Designing a small protein binder for the ferric uptake regulation protein

How does a small protein grip a surface that mixes an exposed strand edge, greasy side chains and acidic groups? Backbone hydrogen bonds need alignment, nonpolar patches need a close fit, and charges need partners or water. This site on the ferric uptake regulation protein of Pseudomonadota poses all these problems at once.

The target sequence is: MTASVGTMLARAEALAAERGVALTPLRRQVYELVLKAQKPIGAYDLIDAMEPQRGARVPPTTVYRALDFLVENGFVHRIESKNAFIACCDAGKSHESQFLICEECGATLEIQGRELASSLSASPPAHGFQVHHQVVELSGLCAGCQKRHREA

The starting binder, an 85-residue miniprotein, is: GPPALDLYGGSVRIYLFADPPSRNPARQRPRLILHLRFDRRANEHVARIRDVRRDRTEERRYPASTPSFEVEYEGYSQAFRVLSR

This is the structural model for those sequences.
């Protein structure tokens, strides 16, 4: 992530205002934690991180409602293979999601390859299954993990 | 240098959602999961298709020499090209 957490929060507040939706204190807190994680973070890790900040355990349904808002508005993406969440690097853009994931260290990078997304959408079934949206995860080894394997 | 992913050393997962946008998108489950990888021992491309609703998994295999292949499952069809480096 190249922008500070504070900068990303300010951008999210501006986008929410433009769209007429509320970035409530709770939604902001969840988003801030996802931004600070710098890697995919699960709902229960979010609950754990929120508990000391709020002085009480936050119900899972409350955290998931905030995550639903954040995903719906394009601030956060769900990483399907990890059942975890990462901040969108370009909040509020494209509904098609593509990720590079290191299988060993979990390093995750969002990519915005519209060419791949267009190719996949251009071949829908004619009379059967209709794809409403799709997520693409490309898994492998990052350069650091590849170097470690070569030296092992 | 930047991270690099190699299909021969990695895989691709495509999660397909058949339902309209959910009011609970953080919990919405995909309908189909395609998992594409290369099996170096068999020298084959492997496509695994998981039908999440039915809890079924099917597998297709294609020779490494294949320039392209098509994955079909119950009305869904997607073609893939094998790119040379």
């Amino acid at each position: 992530m190249t922008a500070s957490v504070g900068t990303m929060l300010a951008r999210a507040e501006a986008l929410a205002a433009e769209r007429g939706v509320a970035l409530t204190p709770l939604r902001r807190q969840v988003y801030e934690l996802v931004l600070k994680a710098q890697k995919p973070i699960g709902a229960y890790d979010l609950i754990d991180a929120m508990e000391p900040q709020r002085g009480a355990r936050v119900p899972p349904t409350t955290v998931y409602r905030a995550l639903d808002f954040l995903v719906e508005n394009g601030f956060v993406h769900r990483i399907e293979s990890k059942n975890a969440f990462i901040a969108c690097c370009d909040a509020g853009k494209s509904h098609e999601s593509q990720f590079l994931i290191c299988e060993e260290c979990g390093a995750t990078l969002e990519i915005q390859g519209r060419e791949l997304a267009s190719s996949l959408s251009a071949s829908p079934p004619a009379h059967g299954f209709q794809v409403h949206h799709q997520v693409v995860e490309l898994s492998g080894l990052c350069a650091g993990c590849q170097k470690r394997h070569r030296e092992a | 240098g930047p991270p690099a992913l190699d299909l021969y050393g990695g895989s691709v997962r495509i999660y397909l959602f058949a339902d309209p946008p959910s009011r609970n998108p953080a919990r919405q489950r995909p309908r189909l999961i395609l998992h594409l990888r290369f099996d170096r021992r068999a020298n084959e491309h492997v496509a695994r298709i998981r039908d999440v609703r039915r809890d079924r998994t099917e597998e297709r295999r294609y020779p490494a020499s294949t320039p392209s292949f098509e994955v079909e499952y119950e009305g869904y069809s997607q073609a893939f090209r094998v790119l040379s480096r």

Every structure and binding effect here is a computational prediction, not a laboratory measurement. At the outset, the binder's first strand pairs with target H132 to S139, and the following loop reaches the target helix bearing Y64 and D68. Each step makes substitutions in the incumbent, the best design so far. Residues belong to the binder unless marked as the target's.

What do L5->M, F17->M and R27->N do together? L5 rests on target L100, the strand residue F17 lies against target E80, H133 and V135, and the loop residue R27 touches target Y64 and forms a salt bridge with target D68.

Prediction: The modelled interface deteriorates. M5 finds no steady partner, M17 loses target V135, and neutral N27 keeps target Y64 without the salt bridge. Lost packing and lost charge pairing may both contribute.

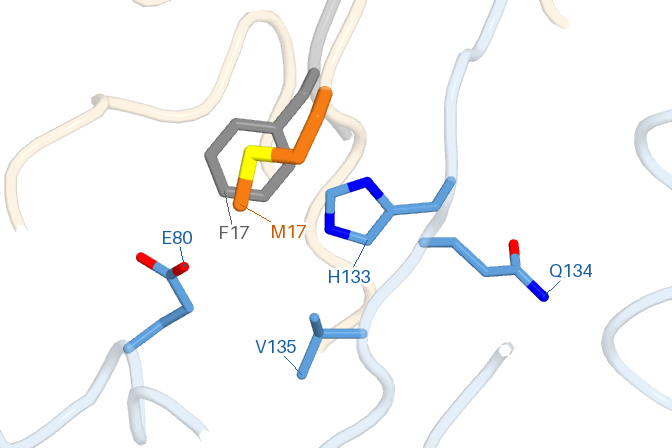
F17->M beside target E80, H133, Q134 and V135, with the old side chain gray, the new one orange and target residues blue. The close-ups each come from a single predicted structure, whose polar contacts are dashed; only those that persist from model to model count as bonds in the text.

How does the starting design respond to E58->Y and S77->D? Both lie in strands, where E58 has no steady target contact and S77 only grazes target S123.

Prediction: The pair is expected to enhance affinity, and both substitutions enter the incumbent. Y58 stays clear of the target and D77 still just grazes target S123, so the contacts do not explain the gain.

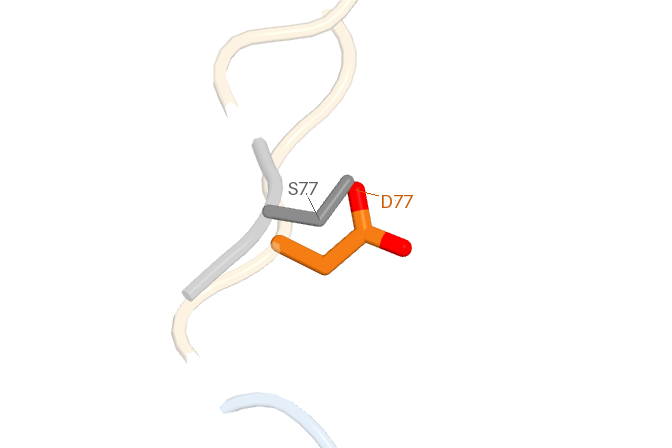
S77->D, with no target residue near enough to draw.

What about G9->A with H45->F? G9, in the loop before the first strand, brushes target S139, G140 and L141, while the strand residue H45 has no lasting target contact.

Prediction: Reduced affinity is expected. Neither new residue holds on to the target, although P3 and L5 pick up packing. Glycine may allow a turn that alanine strains, but the effect of F45 cannot be separated out.

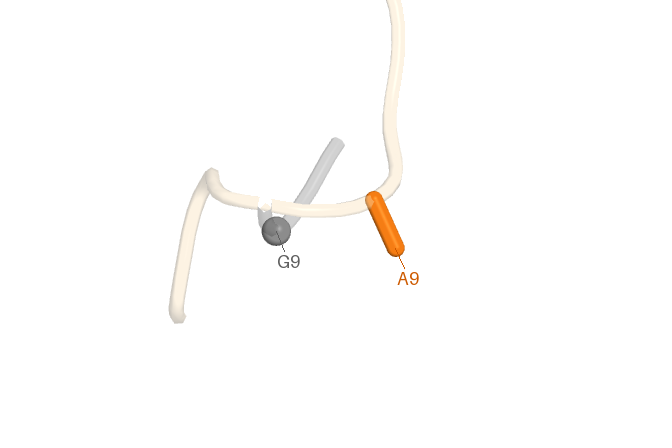
G9->A, with no target residue close enough to show.

What follows from L5->F and R27->K? In the incumbent, L5 leans on target L116, and R27 meets target Y64 while pairing with target D68.

Prediction: The result is a poorer modelled interface. F5 adds target L138, but K27 retains only target Y64. Positive charge alone does not preserve the salt bridge, which may need arginine's reach and broad guanidinium group.

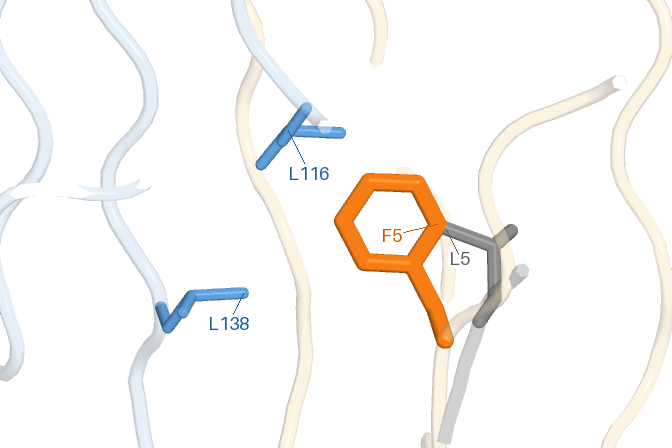
L5->F near target L116 and L138.

What happens with Y15->L and E74->L? Y15 covers target E80, V135 and E137 and pairs its backbone with target V135. The loop residue E74 skims target H127, G128 and F129.

Prediction: These substitutions are expected to reduce affinity. L15 keeps the same partners and L74 has none, but the binder shifts, parting I14 from target V136 and Q28 from target R78. Despite fresh contacts elsewhere, the new position may fit less well.

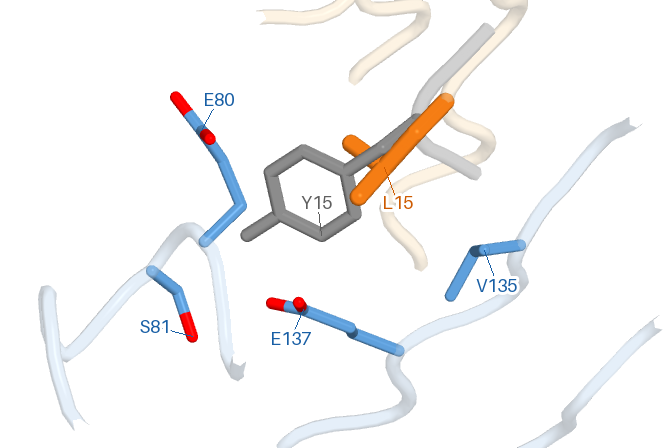
Y15->L among target E80, S81, V135 and E137.

How do R13->V and Q78->Y fare? R13 makes a backbone hydrogen bond with target E137, and Q78, on the binder's last strand, sits against target L120.

Prediction: The modelled interface deteriorates sharply. V13 keeps the backbone bond, whereas Y78 leaves target L120 and hardly reaches target Q134. The ring may fit poorly, and removing a positive charge near acidic target E137 could also cost something.

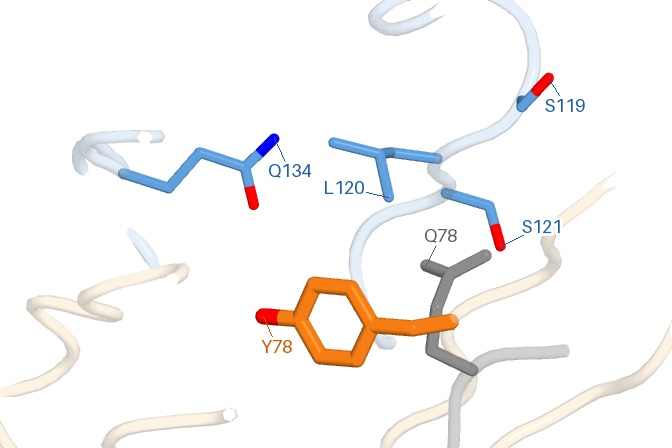
Q78->Y with target S119, L120, S121 and Q134.

What comes of P21->H, G75->V and Q78->D? The loop residues P21 and G75 make glancing contact, P21 with target H132 and G75 with target A126, H127 and F129. Q78 rests on target L120.

Prediction: Affinity is expected to fall. The binder moves, V75 settles on target F129 while Y76 loses it, and H21 and D78 have no steady partners. The new packing seems merely to replace old packing, and aspartate is a poor match for a leucine surface.

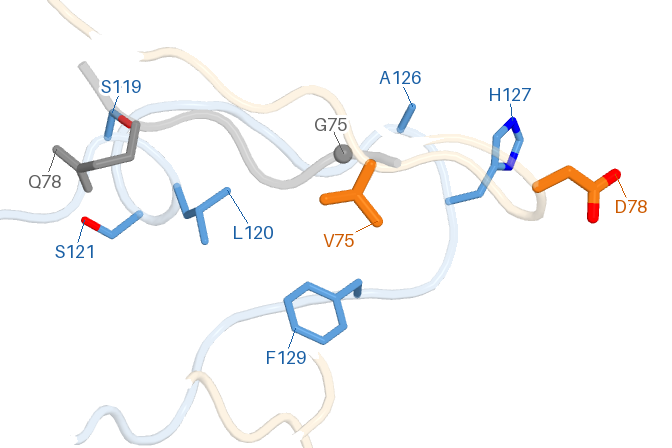
G75->V and Q78->D with target S119, L120, S121, A126, H127 and F129.

What is the effect of A18->Y, D19->H and E74->F? A18 ends the first strand against target F129, the backbone of D19 bonds to target H132, and E74 brushes target H127 to F129.

Prediction: The modelled interface is about as good as before, and the incumbent stays. Y18 spreads over target F129 to V131, H19 pairs with the backbone of target Q130, and the backbone of F74 bonds to target H127. However, the binder shifts and L32 loses target F129, which may offset those additions.

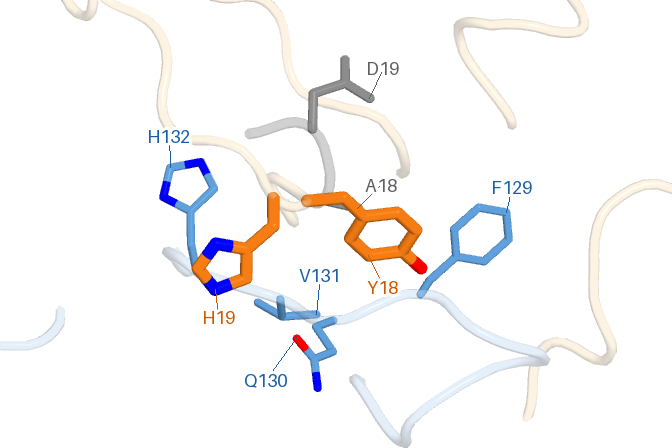
A18->Y and D19->H beside target F129, Q130, V131 and H132.

Where do I14->V, P21->A and R23->F lead? The strand residue I14 spans target L120 and V136. In the loop, P21 lightly touches target H132, and R23 target D68.

Prediction: A large drop in affinity is expected. V14 no longer reaches target V136, A21 loses its contact, and F23 lies on target H133, while P25 leaves target D68. Shortening isoleucine probably opens a nonpolar gap, though the loop substitutions may share the blame.

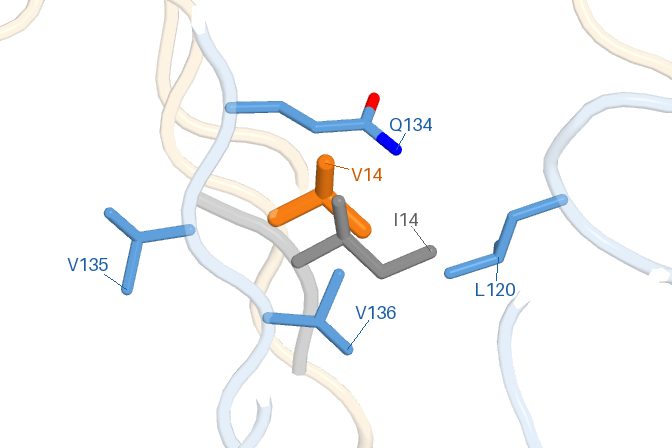
I14->V near target L120, Q134, V135 and V136.

What do S11->M and Q78->M bring? S11 begins the first strand with a backbone bond to target S139, and Q78 touches target L120.

Prediction: The modelled interface gets worse. The methionines preserve both interactions, and L7 and D19 even gain some, so the contacts offer no clear reason.

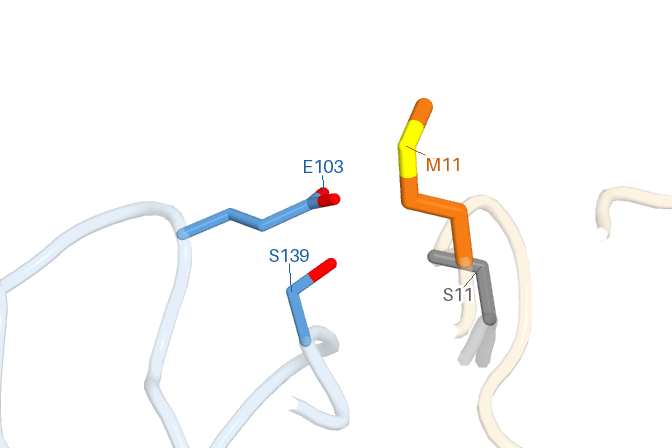
S11->M beside target E103 and S139.

How does the loop take P20->R and P30->E? P20 just reaches target H132, and P30 just reaches target E80.

Prediction: The pair is expected to reduce affinity greatly. R20 lies against target H132 and E30 grazes target F129, but the binder repositions. P25 loses target D68, and A26 loses target L67 and its hydrogen bond to target D68. Proline restricts the backbone, so one or both may hold this loop against the helix.

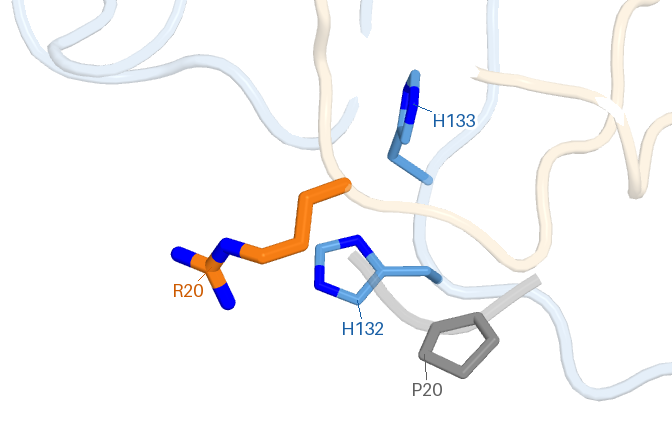
P20->R near target H132 and H133, with the old binder laid onto the new pose.

What results from Q78->K and F80->H? Both original strand residues lean on target L120.

Prediction: The modelled interface deteriorates. K78 turns to target A122 and V131, while H80 touches target A122 and hydrogen-bonds to target Q134. Neither covers target L120, and the new contacts probably fail to repay that loss.

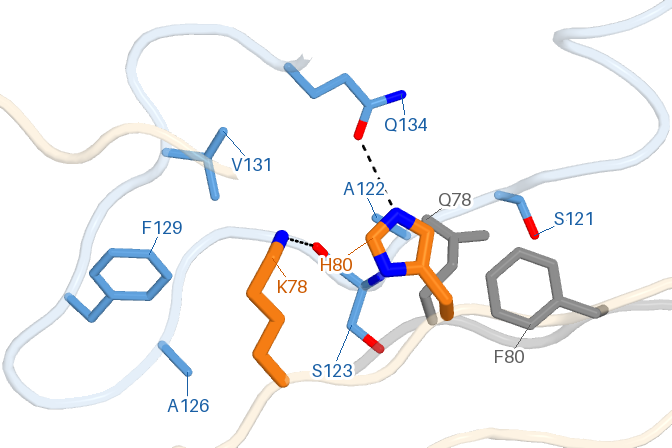
Q78->K and F80->H with target S121, A122, S123, A126, F129, V131 and Q134, the old binder laid onto the new pose.

What about Q28->N with E74->I? The backbone of the loop residue Q28 bonds to target R78, and E74 skims target H127 to F129.

Prediction: Lower affinity is expected. N28 keeps the bond, I74 has no steady contact, and the binder shifts, gaining contacts through L5 and D6. These changes do not clearly explain the decline.

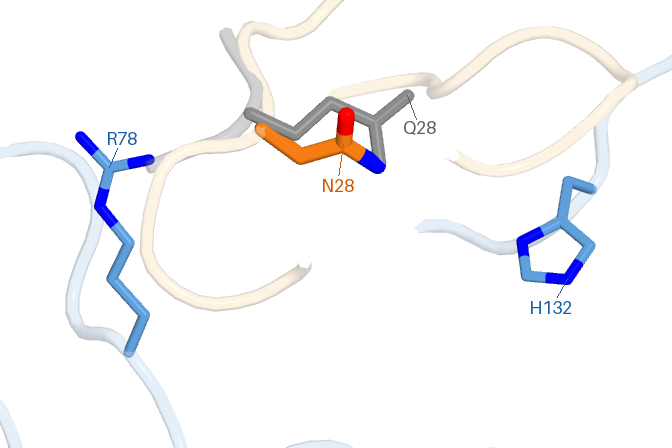
Q28->N beside target R78 and H132.

How do F17->L and R27->Q compare with the incumbent? F17 lies against target E80, H132 and H133, pairing its backbone with both histidines. R27 holds target Y64 and D68.

Prediction: The modelled interface suffers badly. L17 keeps the backbone bonds but packs only on target H133. Q27 still touches target Y64, with a neutral hydrogen bond to target D68 replacing the salt bridge. As in the first step, ring and charge go together, so either loss could dominate.

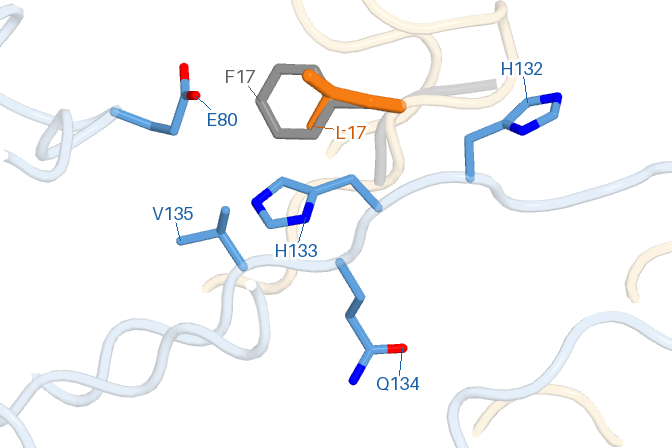
F17->L with target E80, H132, H133, Q134 and V135.

What happens with Y8->R and F17->Y? The loop residue Y8 has no steady partner, while F17 meets target E80, H132 and H133.

Prediction: The modelled interface improves, and both substitutions are carried forward. Y17 keeps the backbone pairing and the packing on target H133, and now hydrogen-bonds to target E80. A ring tipped with a hydroxyl plausibly suits this acidic neighbor. R8 makes no steady contact, but an indirect contribution remains possible.

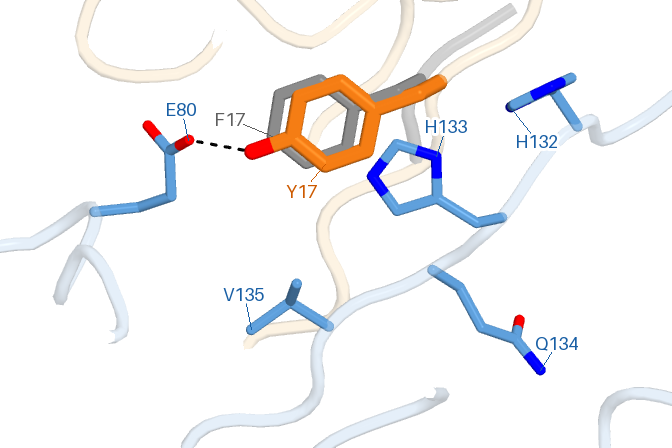
F17->Y with target E80, H132, H133, Q134 and V135.

What follows from G10->P, I14->K and Q28->F? G10 brushes target S139 and G140 just before the first strand, I14 spans target L120 and V136, and Q28 bonds through its backbone to target R78.

Prediction: Affinity is expected to drop steeply. P10 touches the target as lightly as glycine did. K14 keeps target V136 and hydrogen-bonds to target Q134 and the backbone of target L120, while F28 trades target R78 for target V71 and E72. Placing a charge in a greasy patch is probably costly, and proline may also strain the turn.

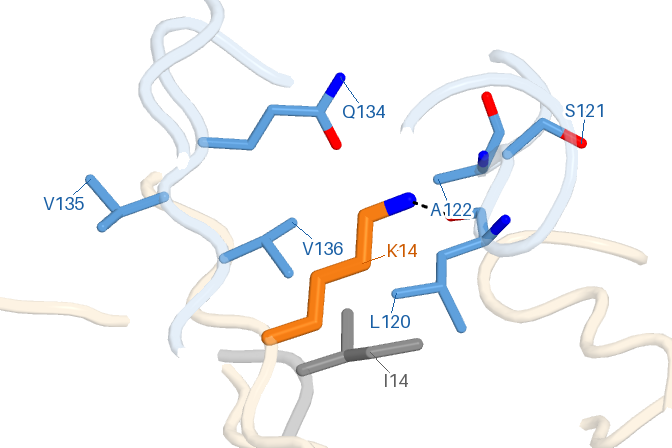
I14->K among target L120, S121, A122, Q134, V135 and V136.

What do D6->N, L16->I and D19->E do? The loop residue D6 has no lasting target contact, the strand residue L16 rests on target V131 and Q134, and D19 grazes target H132.

Prediction: The trio is expected to enhance affinity and joins the incumbent. N6 stays free, I16 adds target F129, and E19 pairs with the backbone of target Q130 while touching target Q130 and H132. Y17 also gains packing on target E80 and V135. Strand-favoring isoleucine may seat this edge better. The bond to target Q130 seems insufficient alone, since it also appears in earlier steps that bring no gain.

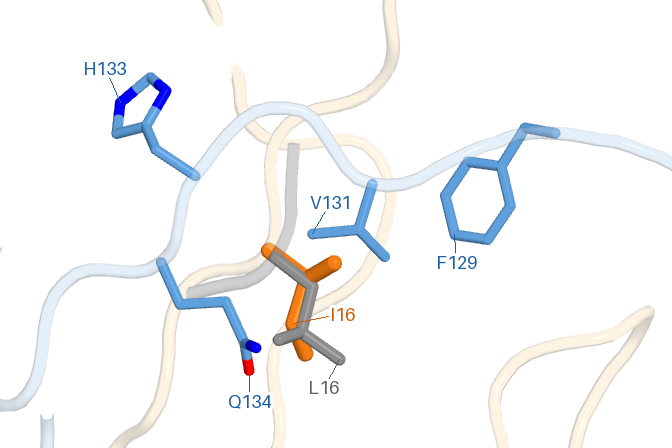
L16->I beside target F129, V131, H133 and Q134.

Which design is best overall? This last incumbent carries D6->N, Y8->R, L16->I, F17->Y, D19->E, E58->Y and S77->D. Its interface is confidently modelled, and its predicted binding is far better than that of the starting design.

Its sequence is: GPPALNLRGGSVRIYIYAEPPSRNPARQRPRLILHLRFDRRANEHVARIRDVRRDRTYERRYPASTPSFEVEYEGYDQAFRVLSR

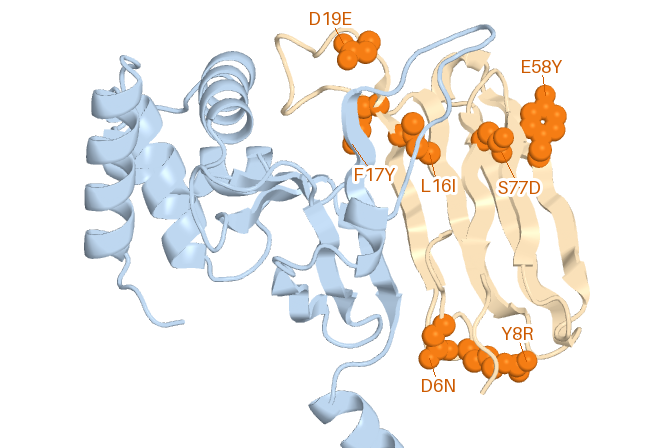
The whole final complex, with the target pale blue, the binder pale orange and side chains that differ from the start as orange spheres.

What does this target want from a binder? With substitutions always tested in groups, single-residue preferences remain inferences. The predictions favor a strand paired along target Q130 to S139 through the backbones of binder positions 11, 13, 15, 17 and 19. Its nonpolar face works best with isoleucine at 14, against target L120 and V136, and at 16, against target F129 and V131. On the other face, tyrosines at 15 and 17 offer rings for packing and hydroxyls for target E137 and E80.

At the helix, the predictions favor R27 paired with target D68, with P25 and A26 seated nearby and prolines kept at 20 and 30. They also favor leaving Q78 and F80 by target L120. They disfavor shortening or charging position 14, removing the ring at 17, replacing the arginine at 27 or the glycines at 9 and 10, and adding contacts at the price of dislodging existing ones.